The target is 5-hydroxyisourate hydrolase from Actinomycetes.

Target sequence: MTDSLVDSPRLAAIAGPTTSLTTHILDLALGRPAVGVEIRLERHDPPDWSLVCTGVTGSDGRITTWSAPVGPGTYRLVADSGAYFEATSRPTFYPEITIQIRLESLPHYHVPILLSPYSYSTYLGS

Starting nanobody, numbered sequentially along the chain: QVQLVESGGGLVQAGGSLRLSCAASGRILRIDLMAWFRQAPGKEREFVAAVSAGGVIIYADSVKGRFTISRDNAKNTVFLQMNSLKPEDTAVYYCAAFATDEDDGDGGLDFYWGQGTQVTVSS

Structure prediction before any mutation:
């Protein structure tokens, strides 16, 4: 009975204008998508960082939709690379990876992450 | 579908050079990354080099300074110039692309593989 609010006007209000943010993690050591990587999306609200939401990379290594609106601002993606490599019994230098980004006026941003146990790269995609 | 075709492999003496190329064709919406991997007999496939559409380049430590990756975005083609080859470089070299297929609609990135080209470095 407590789930009757799922169809409430609050959910419609959350669907207001936003900037689209997608990310993709590629396991460069194995040459395949990095599946099941948890990523915290945090917003910079100086002097602190506030959790916006978390996502988990899907079967194609992507997060295309976040559970909360994403708009202009300074954010960071905090990826749990440590748990990912531990799940496949691979040591890594990176217990986690933090990538700070600036979202401005573009309608969408894509942030690929090329991940290896002892190296990573990121760049502005598309 | 995205199809990758490698060429340029062969037999070469240690210390020699080879240039591999790989052309992507088919119903391609965009290619985010092109890469080379290799697999020696009895070993797992390993990363060699990658280049993004925007020109970000990454090499495995074992090939830095000897191999050069480059890309022609207009032709959807990636190259691997391999210099100072060693017997340890003997492997099947696979081209890979991280791309969106027109048939899969917008946003669906997949990893596509070529069939490989043999490189044999004799001592």
């Amino acid at each position: 009975m407590t789930d009757s609010l799922v169809d409430s006007p609050r959910l419609a209000a959350i669907a207001g204008p936003t900037t689209s943010l997608t990310t993709h993690i590629l396991d460069l050591a194995l040459g395949r998508p990095a599946v099941g990587v948890e990523i915290r999306l945090e917003r910079h609200d100086p002097p602190d960082w506030s959790l916006v939401c978390t996502g988990v990379t899907g079967s194609d290594g992507r997060i295309t939709t976040w559970s909360a609106p994403v708009g202009p601002g300074t954010y960071r993606l905090v990826a749990d690379s440590g748990a990912y490599f531990e799940a496949t019994s691979r040591p890594t230098f990176y217990p986690e990876i933090t990538i700070q980004i600036r979202l401005e006026s573009l309608p969408h941003y894509h942030v690929p992450i090329l991940l290896s146990p002892y190296s990573y790269s990121t760049y502005l995609g598309s | 579908q995205v199809q990758l075709v490698e060429s340029g492999g062969g037999l070469v003496q240690a210390g020699g050079s080879l240039r591999l190329s790989c052309a992507a064709s088919g119903r391609i919406l965009r290619i985010d990354l092109m890469a080379w991997f290799r697999q020696a007999p009895g070993k797992e496939r390993e990363f060699v080099a990658a280049v993004s559409a925007g020109g970000v380049i990454i090499y495995a430590d074992s090939v830095k300074g000897r191999f050069t990756i480059s890309r022609d975005n207009a032709k959807n083609t990636v190259f691997l110039q391999m210099n100072s080859l060693k017997p340890e470089d003997t492997a099947v070299y696979y081209c890979a692309a991280f791309a969106t297929d027109e048939d899969d609609g917008d946003g669906g990135l997949d990893f596509y593989w070529g069939q490989g080209t043999q490189v044999t470095v004799s001592s």

Every structure and outcome below comes from computational prediction, and none has been measured in a lab.

What does Leu109Lys do in the binder's CDR3?

Prediction: The mutation is deleterious. Leu109 rests against the target's Arg62, whereas lysine only grazes Arg62, His110 and Ser126. Trading a nonpolar contact for a positive charge beside an arginine probably explains the loss.

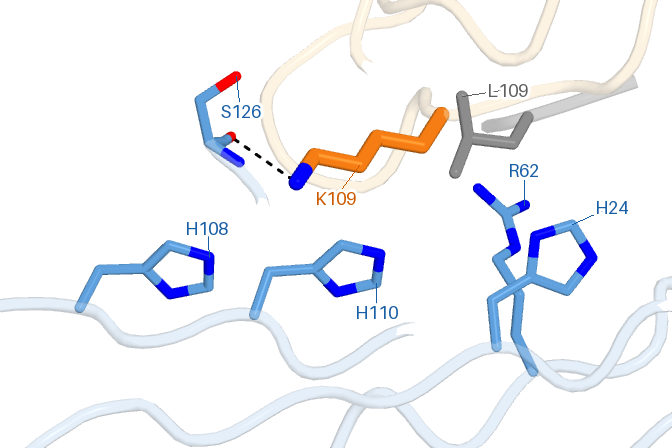
Leu109Lys near target His24, Arg62, His110 and Ser126, with the old side chain in gray, the new one in orange and target residues in blue. These views use one predicted model apiece and draw its polar contacts as dashes; the description keeps to bonds found in a majority of the models.

How does Ile58Phe fare in CDR2?

Prediction: Predicted affinity is higher. Isoleucine contacts the target's Leu114 and Ser121, and phenylalanine keeps both while also reaching Tyr123. The broad ring seems to cover this largely hydrophobic patch more fully. The variant becomes the baseline.

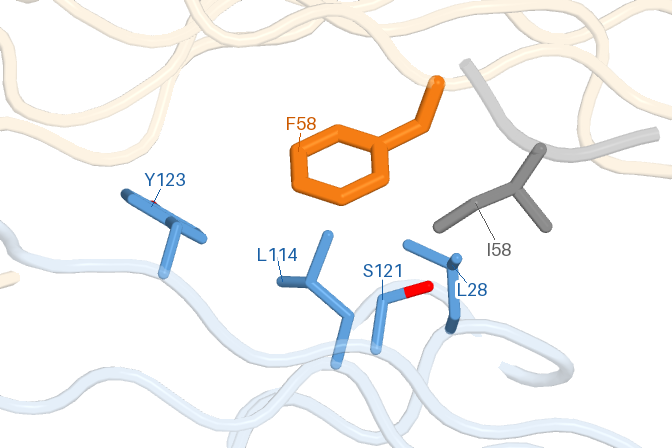
Ile58Phe with target Leu28, Leu114, Ser121 and Tyr123.

What happens with Leu109Tyr?

Prediction: The change is neutral, so Leu109 stays. In the current baseline, leucine touches the target's His24 as well as Arg62. Tyrosine keeps only Arg62, while the binder's Phe98 also settles against that arginine. The gain and loss may simply cancel.

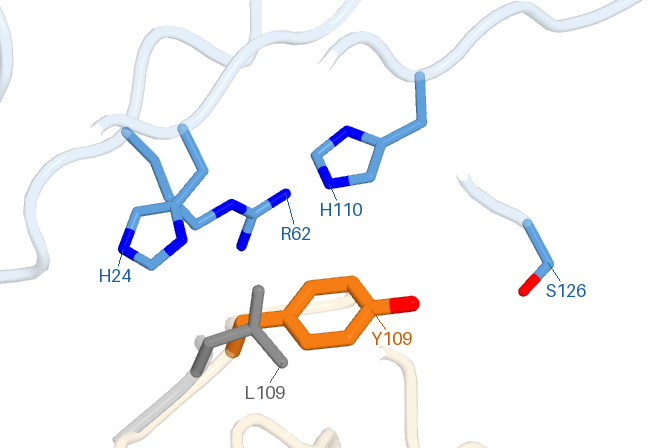
Leu109Tyr beside target His24, Arg62, His110 and Ser126.

What is the effect of Phe58Leu?

Prediction: Predicted affinity is lower. Leucine holds on to the target's Leu114 but gives up the contacts phenylalanine makes with Ser121 and Tyr123. Hydrophobicity alone appears insufficient here, with reach and shape mattering too.

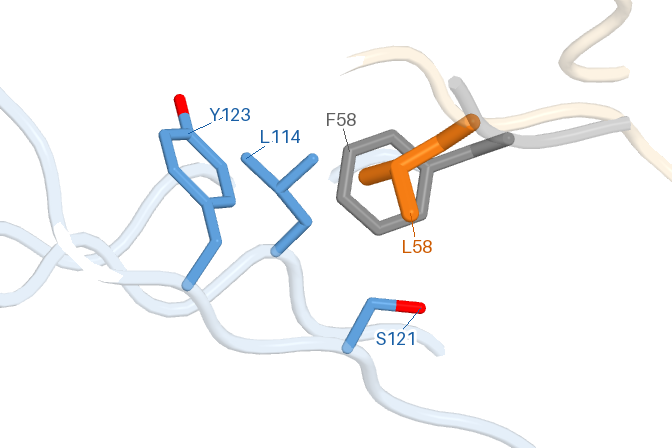
Phe58Leu with target Leu114, Ser121 and Tyr123.

How does the interface respond to Ser52Asp in CDR2?

Prediction: This mutation is strongly deleterious. Ser52 sits against the target's Tyr123, but with aspartate the complex cannot be placed reliably, so there are no new contacts to interpret. One possible cause is the cost of stripping water from a charged group next to an aromatic ring.

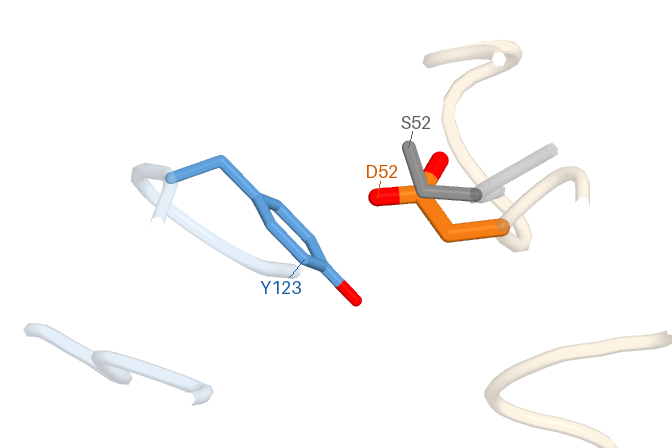
Ser52Asp and target Tyr123.

What about Gly108Tyr in CDR3?

Prediction: The variant has lower predicted affinity. Glycine only brushes the target's Asp60 and Arg62, and tyrosine finds no consistent partner. The contacts explain little, though the loop may rely on backbone angles that glycine adopts more easily than other residues.

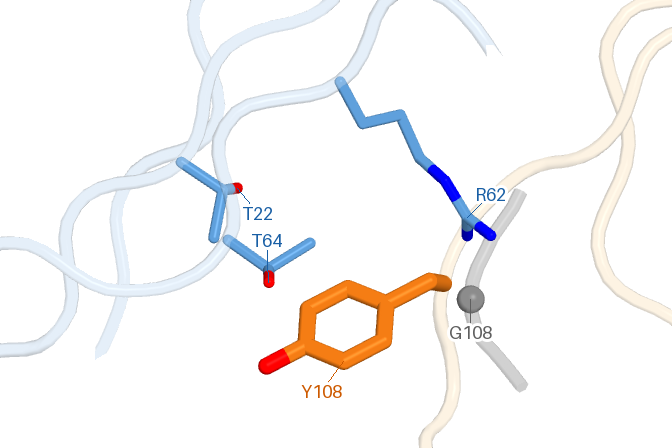
Gly108Tyr near target Thr22, Arg62 and Thr64, with the old binder overlaid on the new pose.

Where does Phe58Ser leave the design?

Prediction: Predicted affinity is much lower. In place of a ring lying across the target's Leu114, Ser121 and Tyr123, serine makes only glancing contact with Leu28 and Ser121. The loss is greater than with leucine, suggesting that this position needs substantial nonpolar surface.

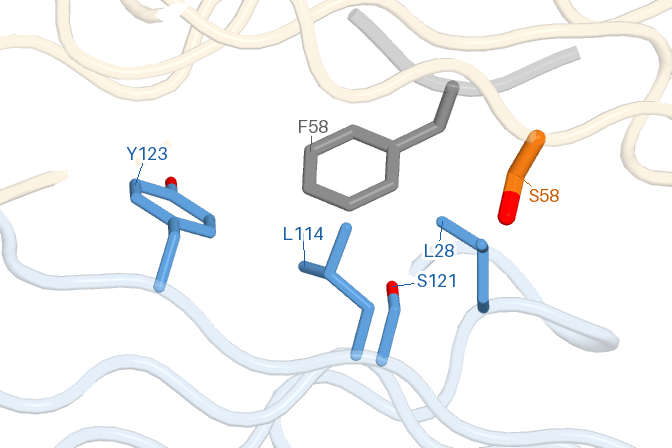
Phe58Ser with target Leu28, Leu114, Ser121 and Tyr123.

What comes of Gly105Leu, also in CDR3?

Prediction: The mutation is neutral and is not kept. Neither glycine nor leucine touches the target consistently, so the added side chain probably has little to work with. A hydrogen bond appears between the binder's Asp32 and the target's Tyr123, without a clear benefit.

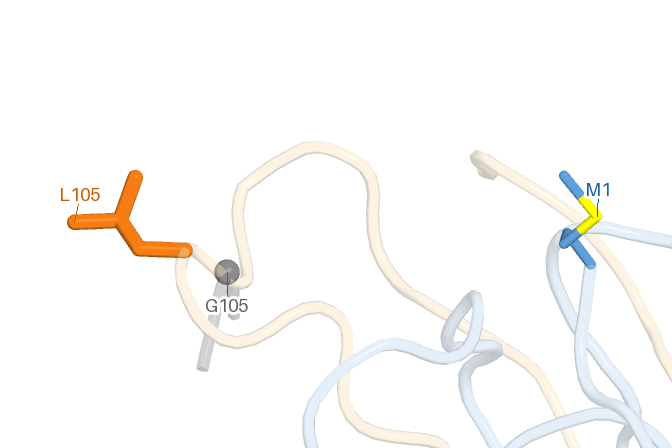
Gly105Leu and target Met1.

How does Leu109Trp compare with the baseline?

Prediction: It is beneficial, and Trp109 is carried forward. Leucine's contacts with the target's His24 and Arg62 give way to tryptophan's with Asp60 and Arg62. Elsewhere, the binder's Leu33 meets target Leu26, and its Phe111 meets target Arg32. A large, electron-rich indole is a good partner for arginine, and its extra reach may explain why it helps where tyrosine does not.

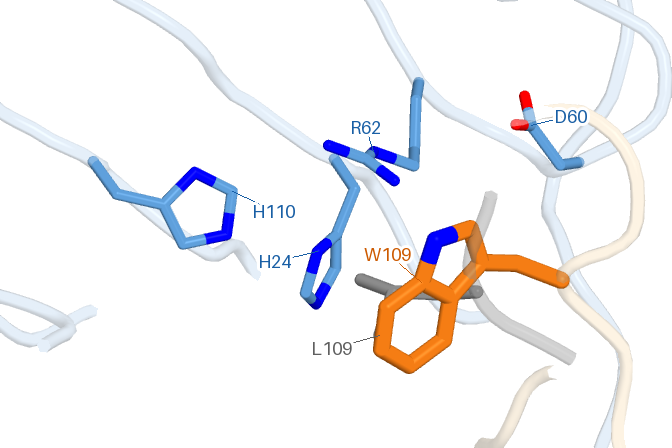
Leu109Trp among target His24, Asp60, Arg62 and His110.

What does Val56Asn do in CDR2?

Prediction: Predicted affinity is higher, making this variant the new baseline. Both valine and asparagine lie against the target's Tyr123, so the local contact does not explain the gain. The binder's Leu33 now reaches target Leu114, its Phe98 reaches Arg62, and its framework Arg45 hydrogen-bonds to the backbone of Leu30. Asparagine may be letting the whole nanobody seat a little differently.

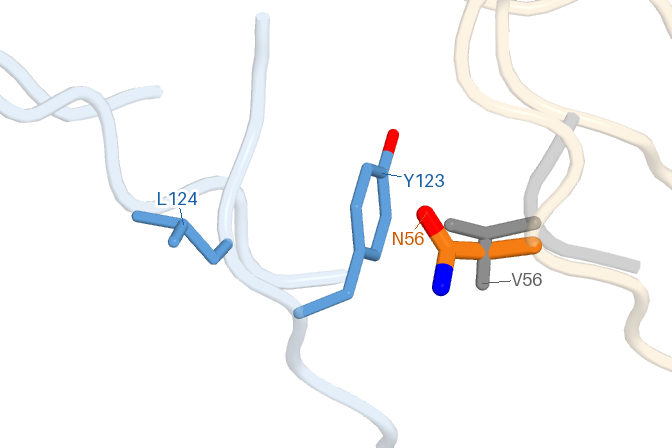
Val56Asn beside target Tyr123 and Leu124.

What is the outcome of Ser52Met?

Prediction: The substitution is deleterious. Methionine keeps serine's contact with the target's Tyr123 and adds Leu114. However, the binder's Leu33 loses that same Leu114, and its Phe98 loses Arg62. The longer side chain may be crowding a neighbor out, and together with the aspartate result this suggests a site suited to something small and uncharged.

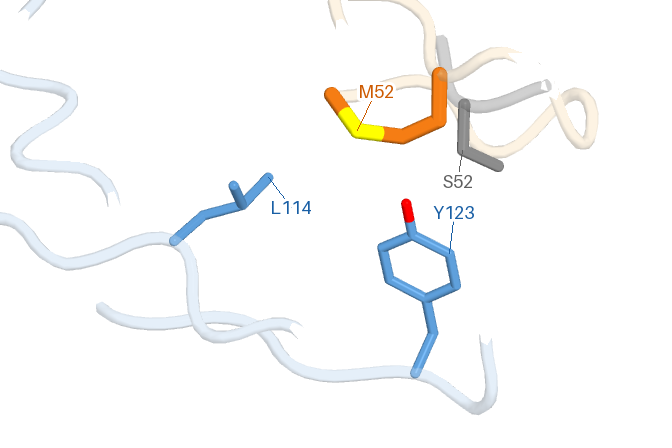
Ser52Met with target Leu114 and Tyr123.

What happens with Trp109Leu, now that Asn56 is in place?

Prediction: Predicted affinity is lower. Leucine returns to the target's His24 and Arg62, giving up Asp60. The binder also loses the hydrogen bond its Asp32 makes to His24 in the baseline, along with contacts from Leu33 to Leu26 and from Phe98 to Arg62. Tryptophan thus outperforms leucine in both backgrounds, perhaps partly by supporting its neighbors.

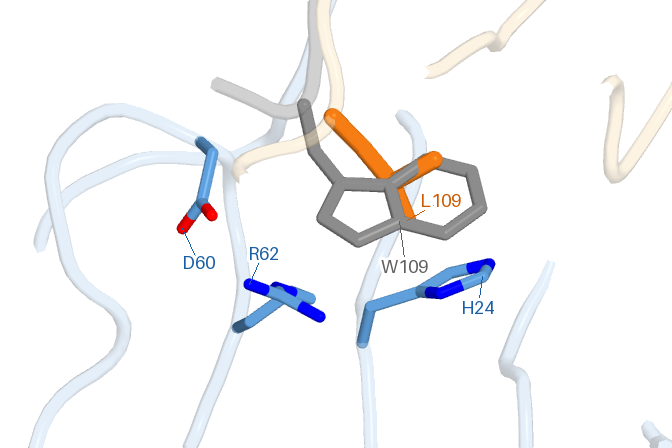
Trp109Leu near target His24, Asp60 and Arg62.

How does Asn56Ser fare?

Prediction: This change is deleterious. Serine still touches the target's Tyr123, but the binder's Arg45 loses its hydrogen bond to the Leu30 backbone, its Leu33 leaves Leu26, and its Phe98 leaves Arg62. Polarity alone does not seem to reproduce asparagine's effect, so the amide's size or shape may matter.

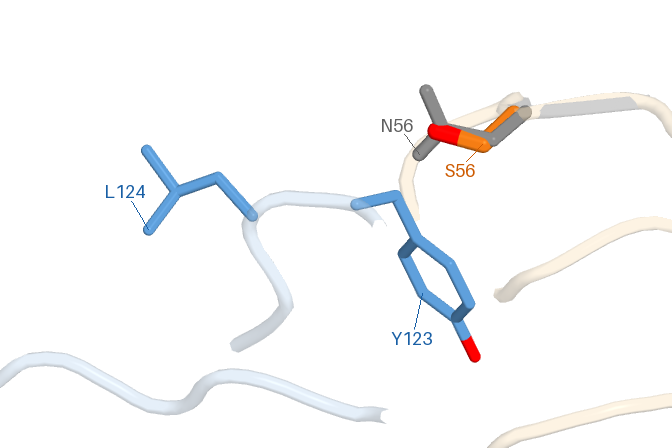
Asn56Ser beside target Tyr123 and Leu124.

What is the effect of Trp109Glu?

Prediction: The variant has much lower predicted affinity. Glutamate replaces the ring's contacts with a salt bridge to the target's Arg62 and a hydrogen bond to His24. Meanwhile, the binder's Leu33 loses Leu26 and Leu114, its Phe98 loses Arg62, and its Arg30 comes close to the like-charged Arg62. The new polar bonds apparently cannot repay the lost packing and the added repulsion.

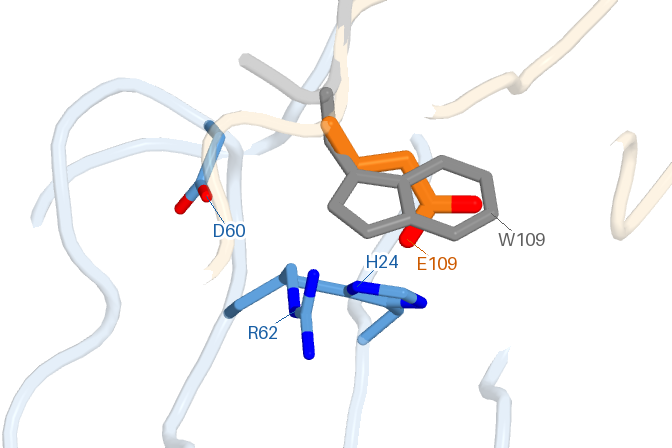
Trp109Glu with target His24, Asp60 and Arg62.

What about Phe111Leu in CDR3?

Prediction: The mutation is deleterious. Phenylalanine nestles among the target's Leu26, Gly31, Arg32 and Pro33, while leucine merely skims Gly31 and Pro33. The binder's Asp32 also loses its bond to His24, and its Leu33 loses Leu26. Leucine probably leaves this site underfilled.

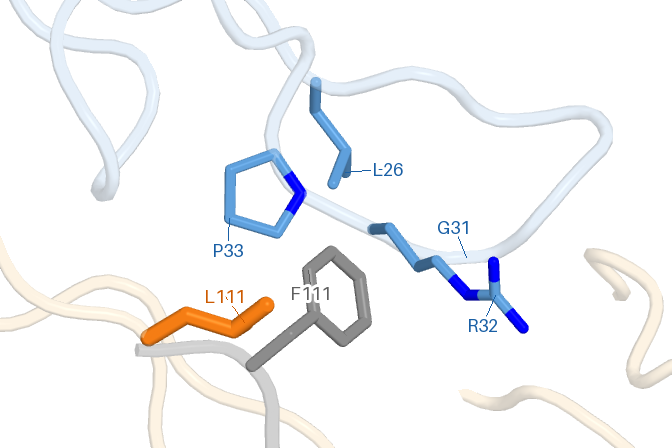
Phe111Leu among target Leu26, Gly31, Arg32 and Pro33.

And how does Phe111Tyr compare?

Prediction: It is strongly deleterious. Tyrosine keeps the target's Leu26 and Pro33 but leaves Gly31 and Arg32, contacting Asp60 and hydrogen-bonding to His24 instead. The binder's Asp32 loses its own bond to His24, and its Leu33 loses both Leu26 and Leu114. Making room for a single hydroxyl appears to shift the ring and disturb the surrounding interface.

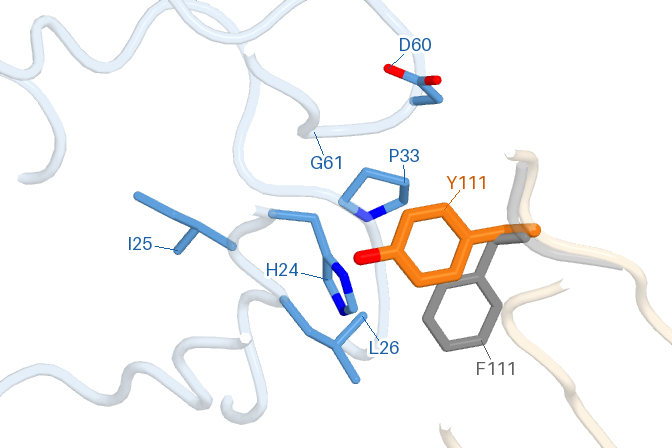
Phe111Tyr near target His24, Leu26, Pro33 and Asp60, with the old binder overlaid on the new pose.

What does Asp32Ile do in CDR1?

Prediction: Predicted affinity is much lower. Aspartate hydrogen-bonds to the target's His24, which the isoleucine side chain cannot do, and it only brushes His24 and Tyr123. The binder's Leu33, Phe98 and Trp109 lose Leu26, Arg62 and Asp60, respectively, and a new bond from its Gly105 backbone to Arg62 does not compensate. Asp32 likely helps anchor this region.

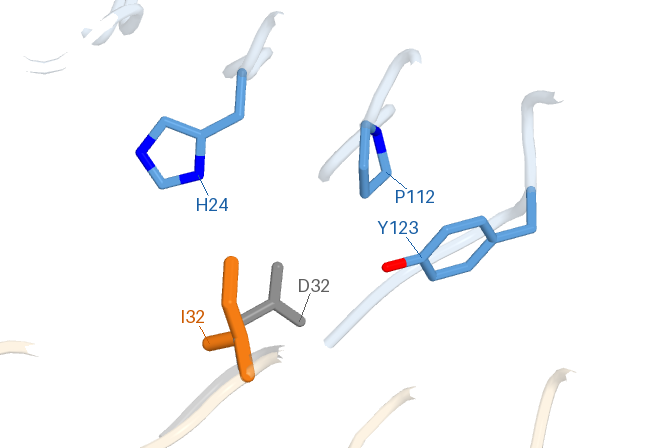
Asp32Ile with target His24, Pro112 and Tyr123.

How does the interface respond to Phe98Trp in CDR3?

Prediction: The change is deleterious. Tryptophan retains phenylalanine's contacts with the target's His24, Leu26 and Arg62, adds Asp60, and hydrogen-bonds to His24. But the binder's Asp32 switches its bond from His24 to Tyr123, its Leu33 moves from Leu26 to Tyr123, and its Trp109 loses Asp60. The larger ring seems to gain contacts at its neighbors' expense.

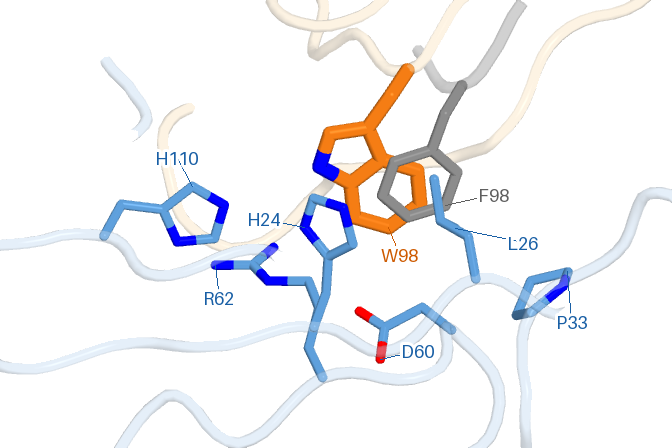
Phe98Trp among target His24, Leu26, Asp60 and Arg62.

The best design overall is Val56Asn + Ile58Phe + Leu109Trp. Its predicted affinity is much higher than that of the starting nanobody, and its interface is modelled with confidence.

Final sequence: QVQLVESGGGLVQAGGSLRLSCAASGRILRIDLMAWFRQAPGKEREFVAAVSAGGNIFYADSVKGRFTISRDNAKNTVFLQMNSLKPEDTAVYYCAAFATDEDDGDGGWDFYWGQGTQVTVSS

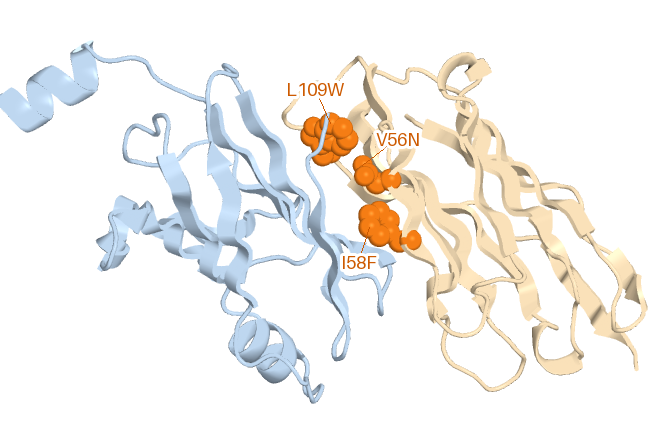
The final complex, with the target in pale blue, the binder in pale orange and the side chains that differ from the start as orange spheres.

For this target, the predictions favor aromatic side chains matched in size to each site. On the binder, that means phenylalanine at 58 across target Leu114, Ser121 and Tyr123, tryptophan at 109 against Asp60 and Arg62, phenylalanine at 98 over His24, Leu26 and Arg62, and phenylalanine at 111 among Leu26, Gly31, Arg32 and Pro33.

Around those rings, they favor the binder's Asp32 as a hydrogen-bond partner for target His24, with a small, uncharged Ser52 and the amide of Asn56 beside Tyr123. The binder's Leu33 bridges target Leu26 and Leu114, while framework Phe37, Phe47 and Trp113 cover Leu28 and Gly31, and Arg45 bonds to the Leu30 backbone. These supporting residues are not varied here, so their preferences remain untested.

The predictions disfavor either charge at binder position 109, smaller side chains at 58 or 111, larger rings at 98 or 111, charge or bulk at 52, and a nonpolar replacement at 32. Added bulk at 105 or 108 brings no benefit. Above all, they favor mutations that preserve the neighbors' interactions, since even a new salt bridge or hydrogen bond can accompany lower predicted affinity when the surrounding contacts are lost.